# Sequence changes in a minibinder against an archaeal AP2/ERF domain-containing protein

The target was an AP2/ERF domain-containing protein from a Nanoarchaeota archaeon.

Target sequence: MAKNGLKCWRKNYDMESSISYSTSDREIQINKTDYGNRGLFAPKRKSKWGVFKFINNKPVQIIKNKSKQQAESFAKQYMKKHDTCKI

Starting binder sequence: SLLKHERELADILEEVMRETADLGLSDAERIALRVALIKKRAEEKLGDPNVAVFVSETDDGFYQYMVRAKSGTSVVREIEAQ

Co-folded model of the target and the binder:
Amino acid sequence: MAKNGLKCWRKNYDMESSISYSTSDREIQINKTDYGNRGLFAPKRKSKWGVFKFINNKPVQIIKNKSKQQAESFAKQYMKKHDTCKI
Amino acid sequence: SLLKHERELADILEEVMRETADLGLSDAERIALRVALIKKRAEEKLGDPNVAVFVSETDDGFYQYMVRAKSGTSVVREIEAQ
Repeated sequence: MAKNGLKCWRKNYDMESSISYSTSDREIQINKTDYGNRGLFAPKRKSKWGVFKFINNKPVQIIKNKSKQQAESFAKQYMKKHDTCKI
Repeated sequence: SLLKHERELADILEEVMRETADLGLSDAERIALRVALIKKRAEEKLGDPNVAVFVSETDDGFYQYMVRAKSGTSVVREIEAQ
């Protein structure tokens, strides 16, 4: 039995540090969180990824501190669980 | 030019963080200044009058800034608490 793809979610863009999906009334983003300039001698840290949803145009981070692959996997599971075209 | 937006926003964030890192400001003052500068510079650079900047505190006591352009493109940076 073949799995169906997402019914209501579509990808808006897929950039180096941000990937966006939306339905007609909701958006989710998979965003790289880089550390800003902390001075020339500050220790470098690995970039981490998170998943953000938007409520009333404000971001709410629903998972953080993940690899890109982990954040993408979480976002796909989230979209499958919430695959309704309009709420 | 669309790919350029992501890098331009990241560069603005890095500039503002560097310029405001050591001004003897309270956390609240530093955050407000950073938000204002990021918004102004991003709007000017992109020709977009409706850039939004959002700030939240992370579990580790850092601050996370998200810059969102009119196109929906977002750039996020986490800054150590200062």

All structures and changes in binding described here were computed, and none was measured.

## The binder's sheet and flanking helices

T73V left predicted binding essentially unchanged. Valine, in the binder's third strand, packed against target Met15 as threonine had, suggesting that the hydroxyl contributed little. Binder Gln64 gained a contact with target Phe52, but the starting design remained the parent sequence.

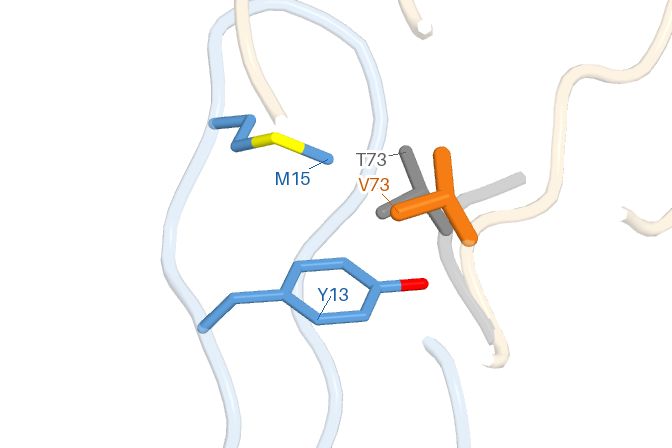
T73V beside target Tyr13 and Met15, with the old side chain gray, the new one orange and target residues blue. Dashes in these pictures mark polar contacts in a single prediction; the text goes by what most predictions agree on, which may be fewer bonds.

F54Q/E80D was predicted to weaken binding severely. In the parent sequence, Phe54 in the first strand lay against target Lys58 and Pro59, and Glu80, in the terminal loop, against target Arg38. The mutant could not be placed reliably on the target, and the effects of losing the ring and shortening the acid could not be separated.

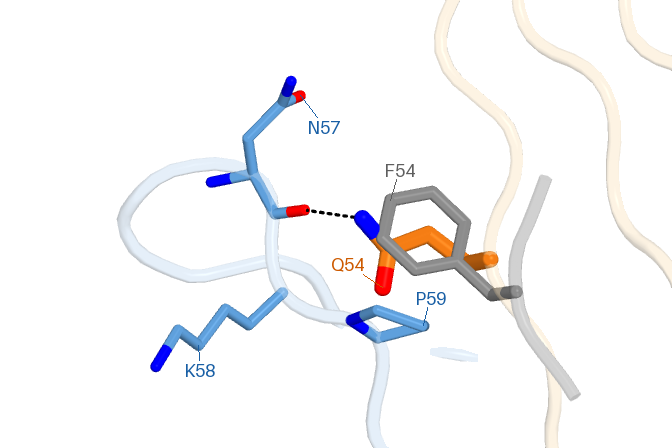
F54Q with target Asn57, Lys58 and Pro59.

With A42V, predicted affinity decreased sharply. Neither residue at this position in the second helix made a lasting contact with the target, so the contacts offered no explanation. The β-branched valine may have suited the helix or the binder's internal packing poorly.

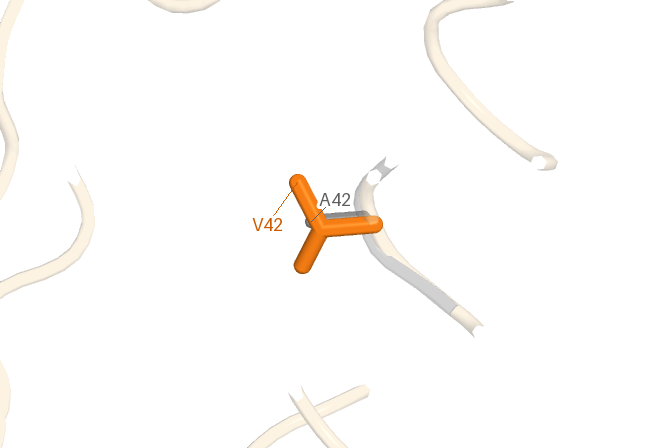
A42V, with no target residue near enough to be drawn.

F62Y/T73V was predicted to strengthen binding and became the parent sequence. In the second strand, Phe62 had rested on target Arg45, whereas Tyr62 only grazed target Arg38. Val73 stayed against target Met15, and binder Leu3, Gln64 and Glu78 gained packing with target Met15, Phe52 and Thr33, respectively. Since T73V alone had been neutral, the benefit probably came from the tyrosine, by itself or together with the valine.

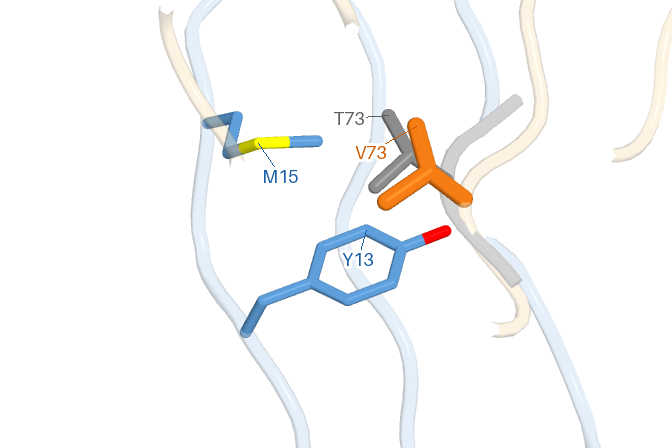
The T73V change of F62Y/T73V, with target Tyr13 and Met15.

E6D/F54E came out far behind in the prediction. Glu6, in the binder's first helix, had packed against target Met15 and hydrogen-bonded to target Ser17, including its backbone. Aspartate may have been too short for these bonds, and glutamate at 54 was a poor chemical match for target Pro59. With no dependable model of the complex, neither change could be singled out.

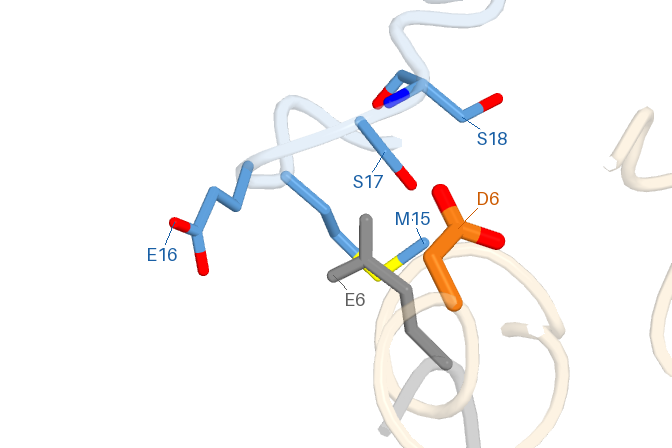
E6D, overlaid on the parent sequence's pose, with target Met15, Glu16, Ser17 and Ser18.

L2V/F54M was expected to hurt binding badly. Leu2, at the start of the first helix, had lain against target Tyr13, and binder Phe54 against target Lys58 and Pro59. Both replacements were hydrophobic, yet no convincing binding mode emerged, suggesting that size or shape mattered at one or both sites.

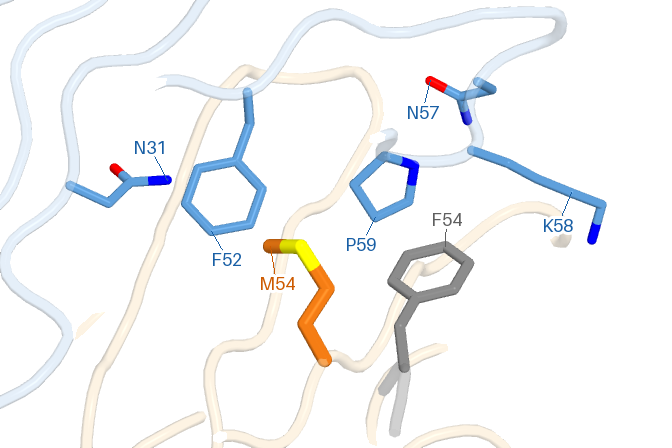
F54M with target Asn31, Phe52, Asn57, Lys58 and Pro59.

F54Y was predicted to impair binding. Tyrosine preserved the packing on target Lys58 and Pro59 and added a hydrogen bond to the backbone of target Asn57, while binder Glu78 gained a salt bridge with target Arg45. However, binder Ser74 lost its backbone hydrogen bond to target Tyr13. Accommodating the hydroxyl may have cost more elsewhere than the new bonds returned.

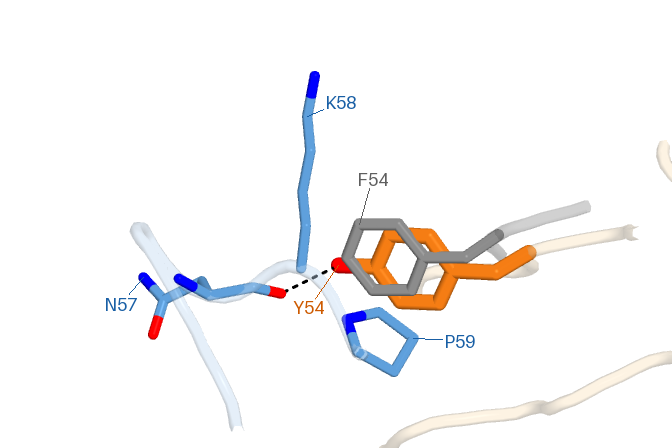
F54Y with target Asn57, Lys58 and Pro59.

## The face of the first helix

A10K increased predicted affinity and was carried forward. Alanine had made no persistent contact with the target, whereas the long, positively charged lysine formed a salt bridge with target Glu16. This pairing was the likely source of the gain, particularly as the binder's own acidic Glu6 lay just one helical turn away.

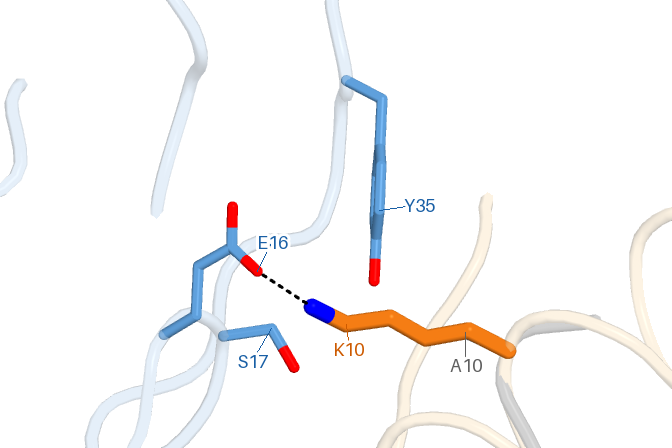
A10K with target Glu16, Ser17 and Tyr35.

M17F came out ahead in the prediction and was added to the parent sequence. Binder Met17 had no regular partner on the target, and phenylalanine only brushed target Leu40, although binder Glu80 gained packing on target Gly39. So light a contact explained little, but the ring may have helped seat the binder against this target loop.

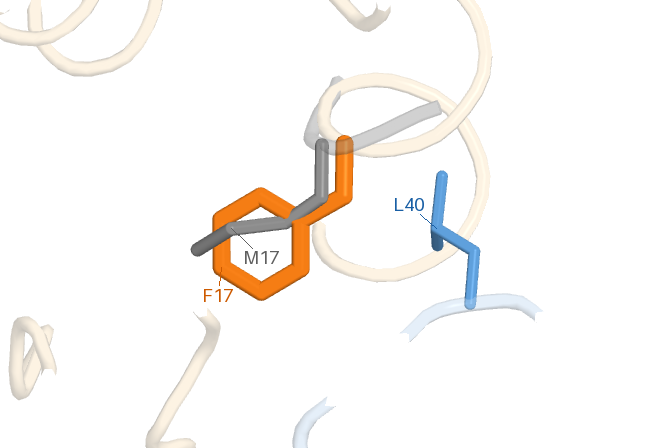
M17F with target Leu40.

R18N was expected to hurt binding. Binder Arg18 had made a marginal contact with target Leu40, which the shorter asparagine did not maintain. Binder Glu78 also lost its packing on target Arg38, and binder Glu80 lost both its backbone hydrogen bond to that arginine and its contact with target Gly39. The change therefore appeared to loosen the binder's hold on this loop indirectly.

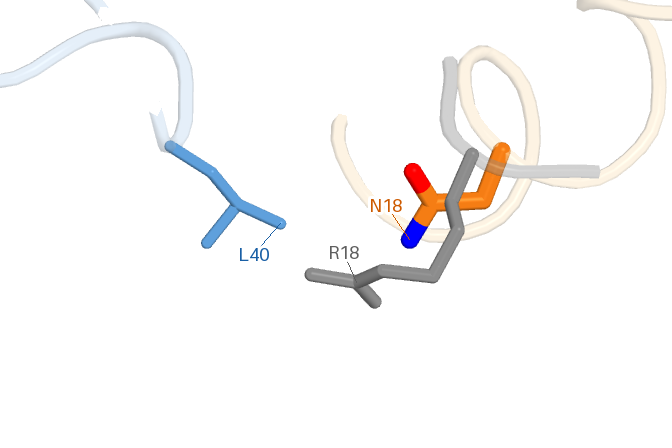
R18N with target Leu40.

## The inner strands and the first helix

For Y62W, predicted affinity decreased. Binder Tyr62 by then packed against target Arg38, but tryptophan found no stable partner. The salt bridges from binder Asp59 to target Lys64 and from binder Asp60 to target Arg38 disappeared, as did the packing of binder Glu78 on that arginine. The larger ring probably fitted poorly among these charged groups.

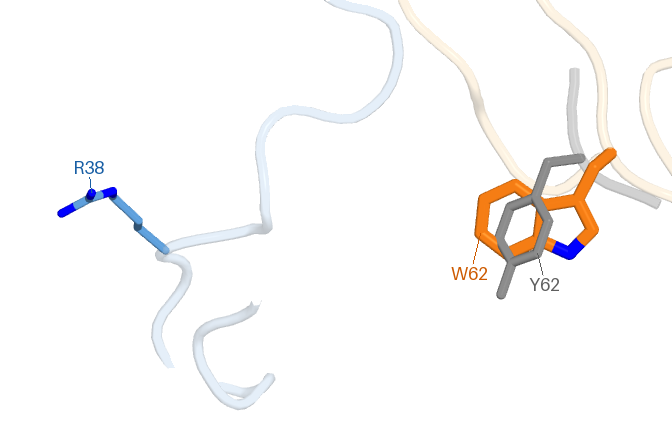
Y62W with target Arg38.

F54N was predicted to weaken binding. The small, polar asparagine still touched target Pro59 but no longer packed on target Lys58. Binder Leu2 gained a contact with target Met15 and binder Arg68 a hydrogen bond to the backbone of target Asn57, but binder Glu78 lost its hold on target Thr33 through the backbone and its packing on target Arg38. The ring thus seemed useful, although the complex could be modelled without it, so its removal alone might not explain the earlier double mutants.

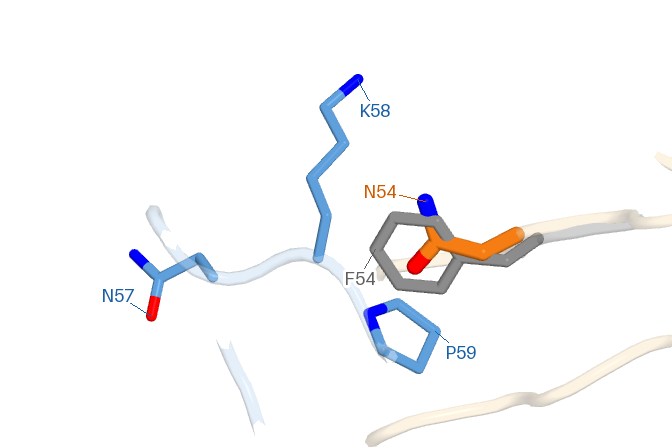
F54N with target Asn57, Lys58 and Pro59.

K10A/T58F was predicted to impair binding greatly. Returning to alanine removed the salt bridge with target Glu16 and the packing that binder Lys10 had acquired on target Tyr35. In the first strand, Thr58 had skimmed target Arg38, whereas Phe58 lightly touched target Gln61 and Lys64. The binder shifted on the target, losing the bond from its Glu6 to the backbone of target Ser17 and the bridge from its Asp60 to target Arg38. Either change could have contributed.

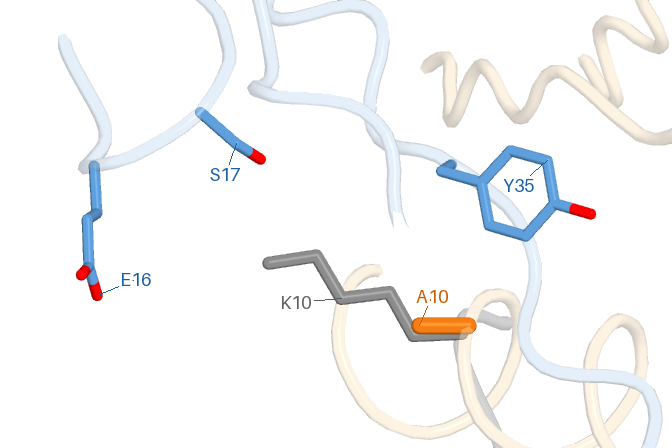
K10A with target Glu16, Ser17 and Tyr35.

K10Y produced a large decrease in predicted affinity. Tyrosine packed on target Ser17 in place of lysine's contacts with target Glu16 and Tyr35. New packing appeared elsewhere, including binder Ala21 on target Arg38, but binder Asp60 and Tyr62 both lost that arginine. A bulky, neutral ring was apparently no substitute for a flexible positive side chain.

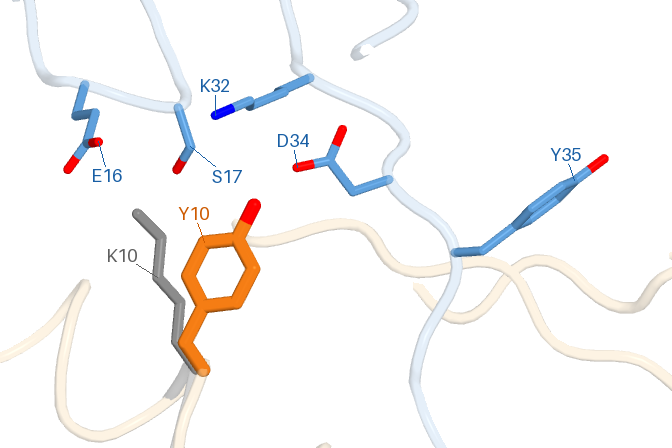
K10Y with target Glu16, Ser17, Lys32, Asp34 and Tyr35.

## The edge strand and the first helix

E78N came out behind in the prediction. Glu78, in the binder's third strand, had packed on target Thr33 and Arg38, forming a backbone hydrogen bond with the former and a salt bridge with the latter. Asparagine removed the like-charge pairing with target Asp34 and packed on target Thr33 and Tyr35, but the salt bridge was lost and the backbone bonding moved to target Asp34 and Gly36. Binder Leu3, Glu6 and Lys10 also lost contacts. The acid seemed to be worth its local repulsion.

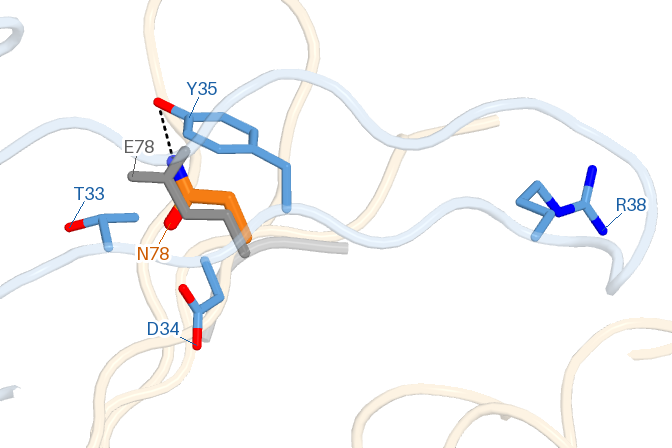
E78N with target Thr33, Asp34, Tyr35 and Arg38.

V76E was expected to hurt binding substantially. Binder Val76, in the same strand, had nestled against target Asn31 and Thr33, and the mutant gave no credible bound arrangement. Glutamate probably brought charge into a closely packed site while removing a residue well suited to β-structure.

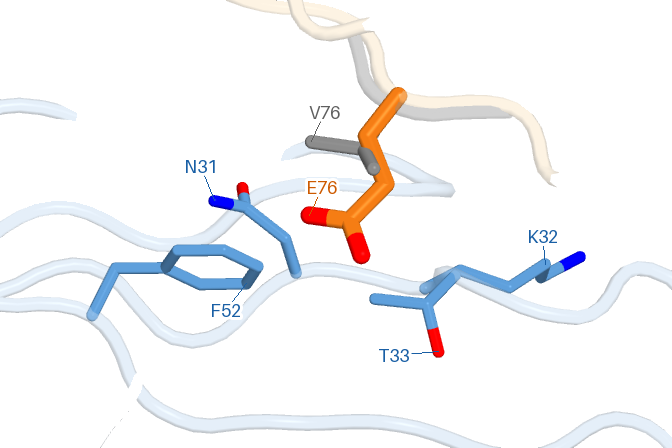
V76E, overlaid on the parent sequence's pose, with target Asn31, Lys32, Thr33 and Phe52.

R77K/E80P lowered predicted affinity. Lysine at binder position 77 packed on target Tyr35 as arginine had. Proline at 80, which lacks an amide hydrogen and restricts the chain, kept neither glutamate's backbone bond to target Arg38 nor its packing on target Gly39. Binder Asp60 and Tyr62 also lost target Arg38, and binder Glu78 its backbone bond to target Thr33. Proline was the likelier cause, though it was not tested alone.

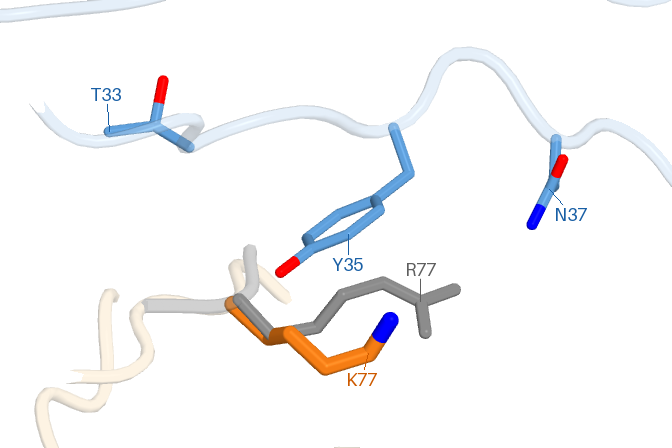
R77K with target Thr33, Tyr35 and Asn37.

L2F made no appreciable difference to predicted binding and was not adopted. Phenylalanine kept leucine's packing on target Tyr13 and also reached target Met15. The tip of the helix apparently had room for a larger hydrophobic group but gained little from it.

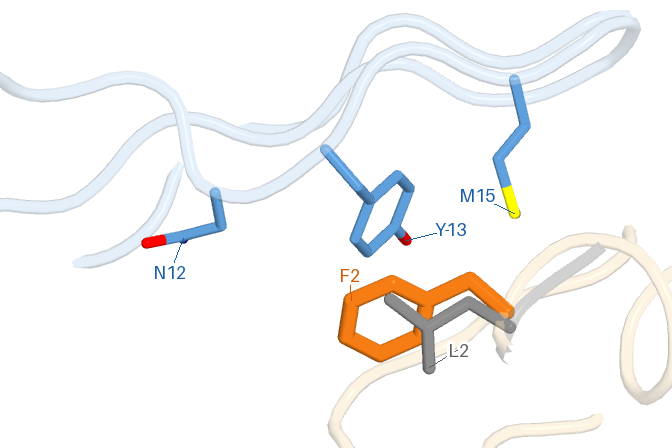
L2F with target Asn12, Tyr13 and Met15.

K10R/E78R was predicted to weaken binding greatly. Binder Arg10 preserved lysine's contacts with target Glu16 and Tyr35. Binder Arg78 kept the backbone bond to target Thr33, packed on target Asp34 and hydrogen-bonded to target Asn65, but no longer engaged target Arg38, which binder Asp60 and Tyr62 also lost. Charge reversal beside that arginine was the more plausible cause, although neither change was isolated.

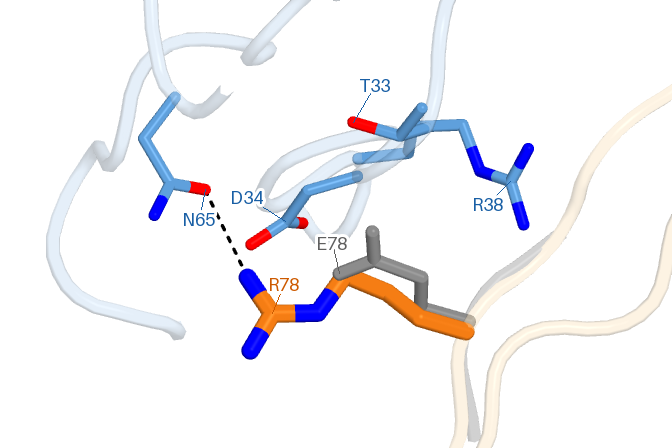
E78R with target Thr33, Asp34, Arg38 and Asn65.

## The complete interface

The best design overall carried A10K/M17F/F62Y/T73V. It came out far ahead of the starting design in the prediction, with a confidently modelled interface.

Final binder sequence: SLLKHERELKDILEEVFRETADLGLSDAERIALRVALIKKRAEEKLGDPNVAVFVSETDDGYYQYMVRAKSGVSVVREIEAQ

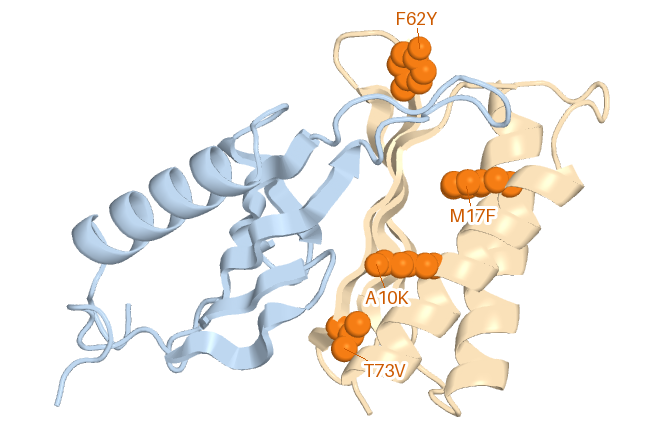
The final complex, with the target pale blue, the binder pale orange and side chains that differ from the start as orange spheres.

The predictions favored a binder whose edge strand made backbone hydrogen bonds to the target, from Gly72 and Ser74 to target Tyr13, from Glu78 to target Thr33 and from Glu80 to target Arg38. Along this strand they favored a compact, uncharged valine at 76, while 73 accepted threonine or valine. On the inner strands, phenylalanine was the preferred residue at binder position 54, against target Lys58 and Pro59. Binder Gln64, Met66 and Arg68 engaged the target's sheet but were never varied.

On the first helix, the predictions favored lysine at 10 opposite target Glu16, phenylalanine at 17 and arginine at 18, with leucine or phenylalanine at 2. Binder Glu6 bonded to target Ser17, though its role was not tested alone. Target Arg38 was best served by binder Tyr62 and the acids Asp60 and Glu78, and contacts with it were lost in many mutants predicted to bind less well.

The predictions argued against charge at binder position 76, tyrosine at 10, tyrosine or asparagine at 54, tryptophan at 62, removal of the acid at 78, valine at 42 and, less certainly, proline at 80. Added contacts were not enough in themselves, and generally failed to improve predicted binding when established bonds were lost elsewhere.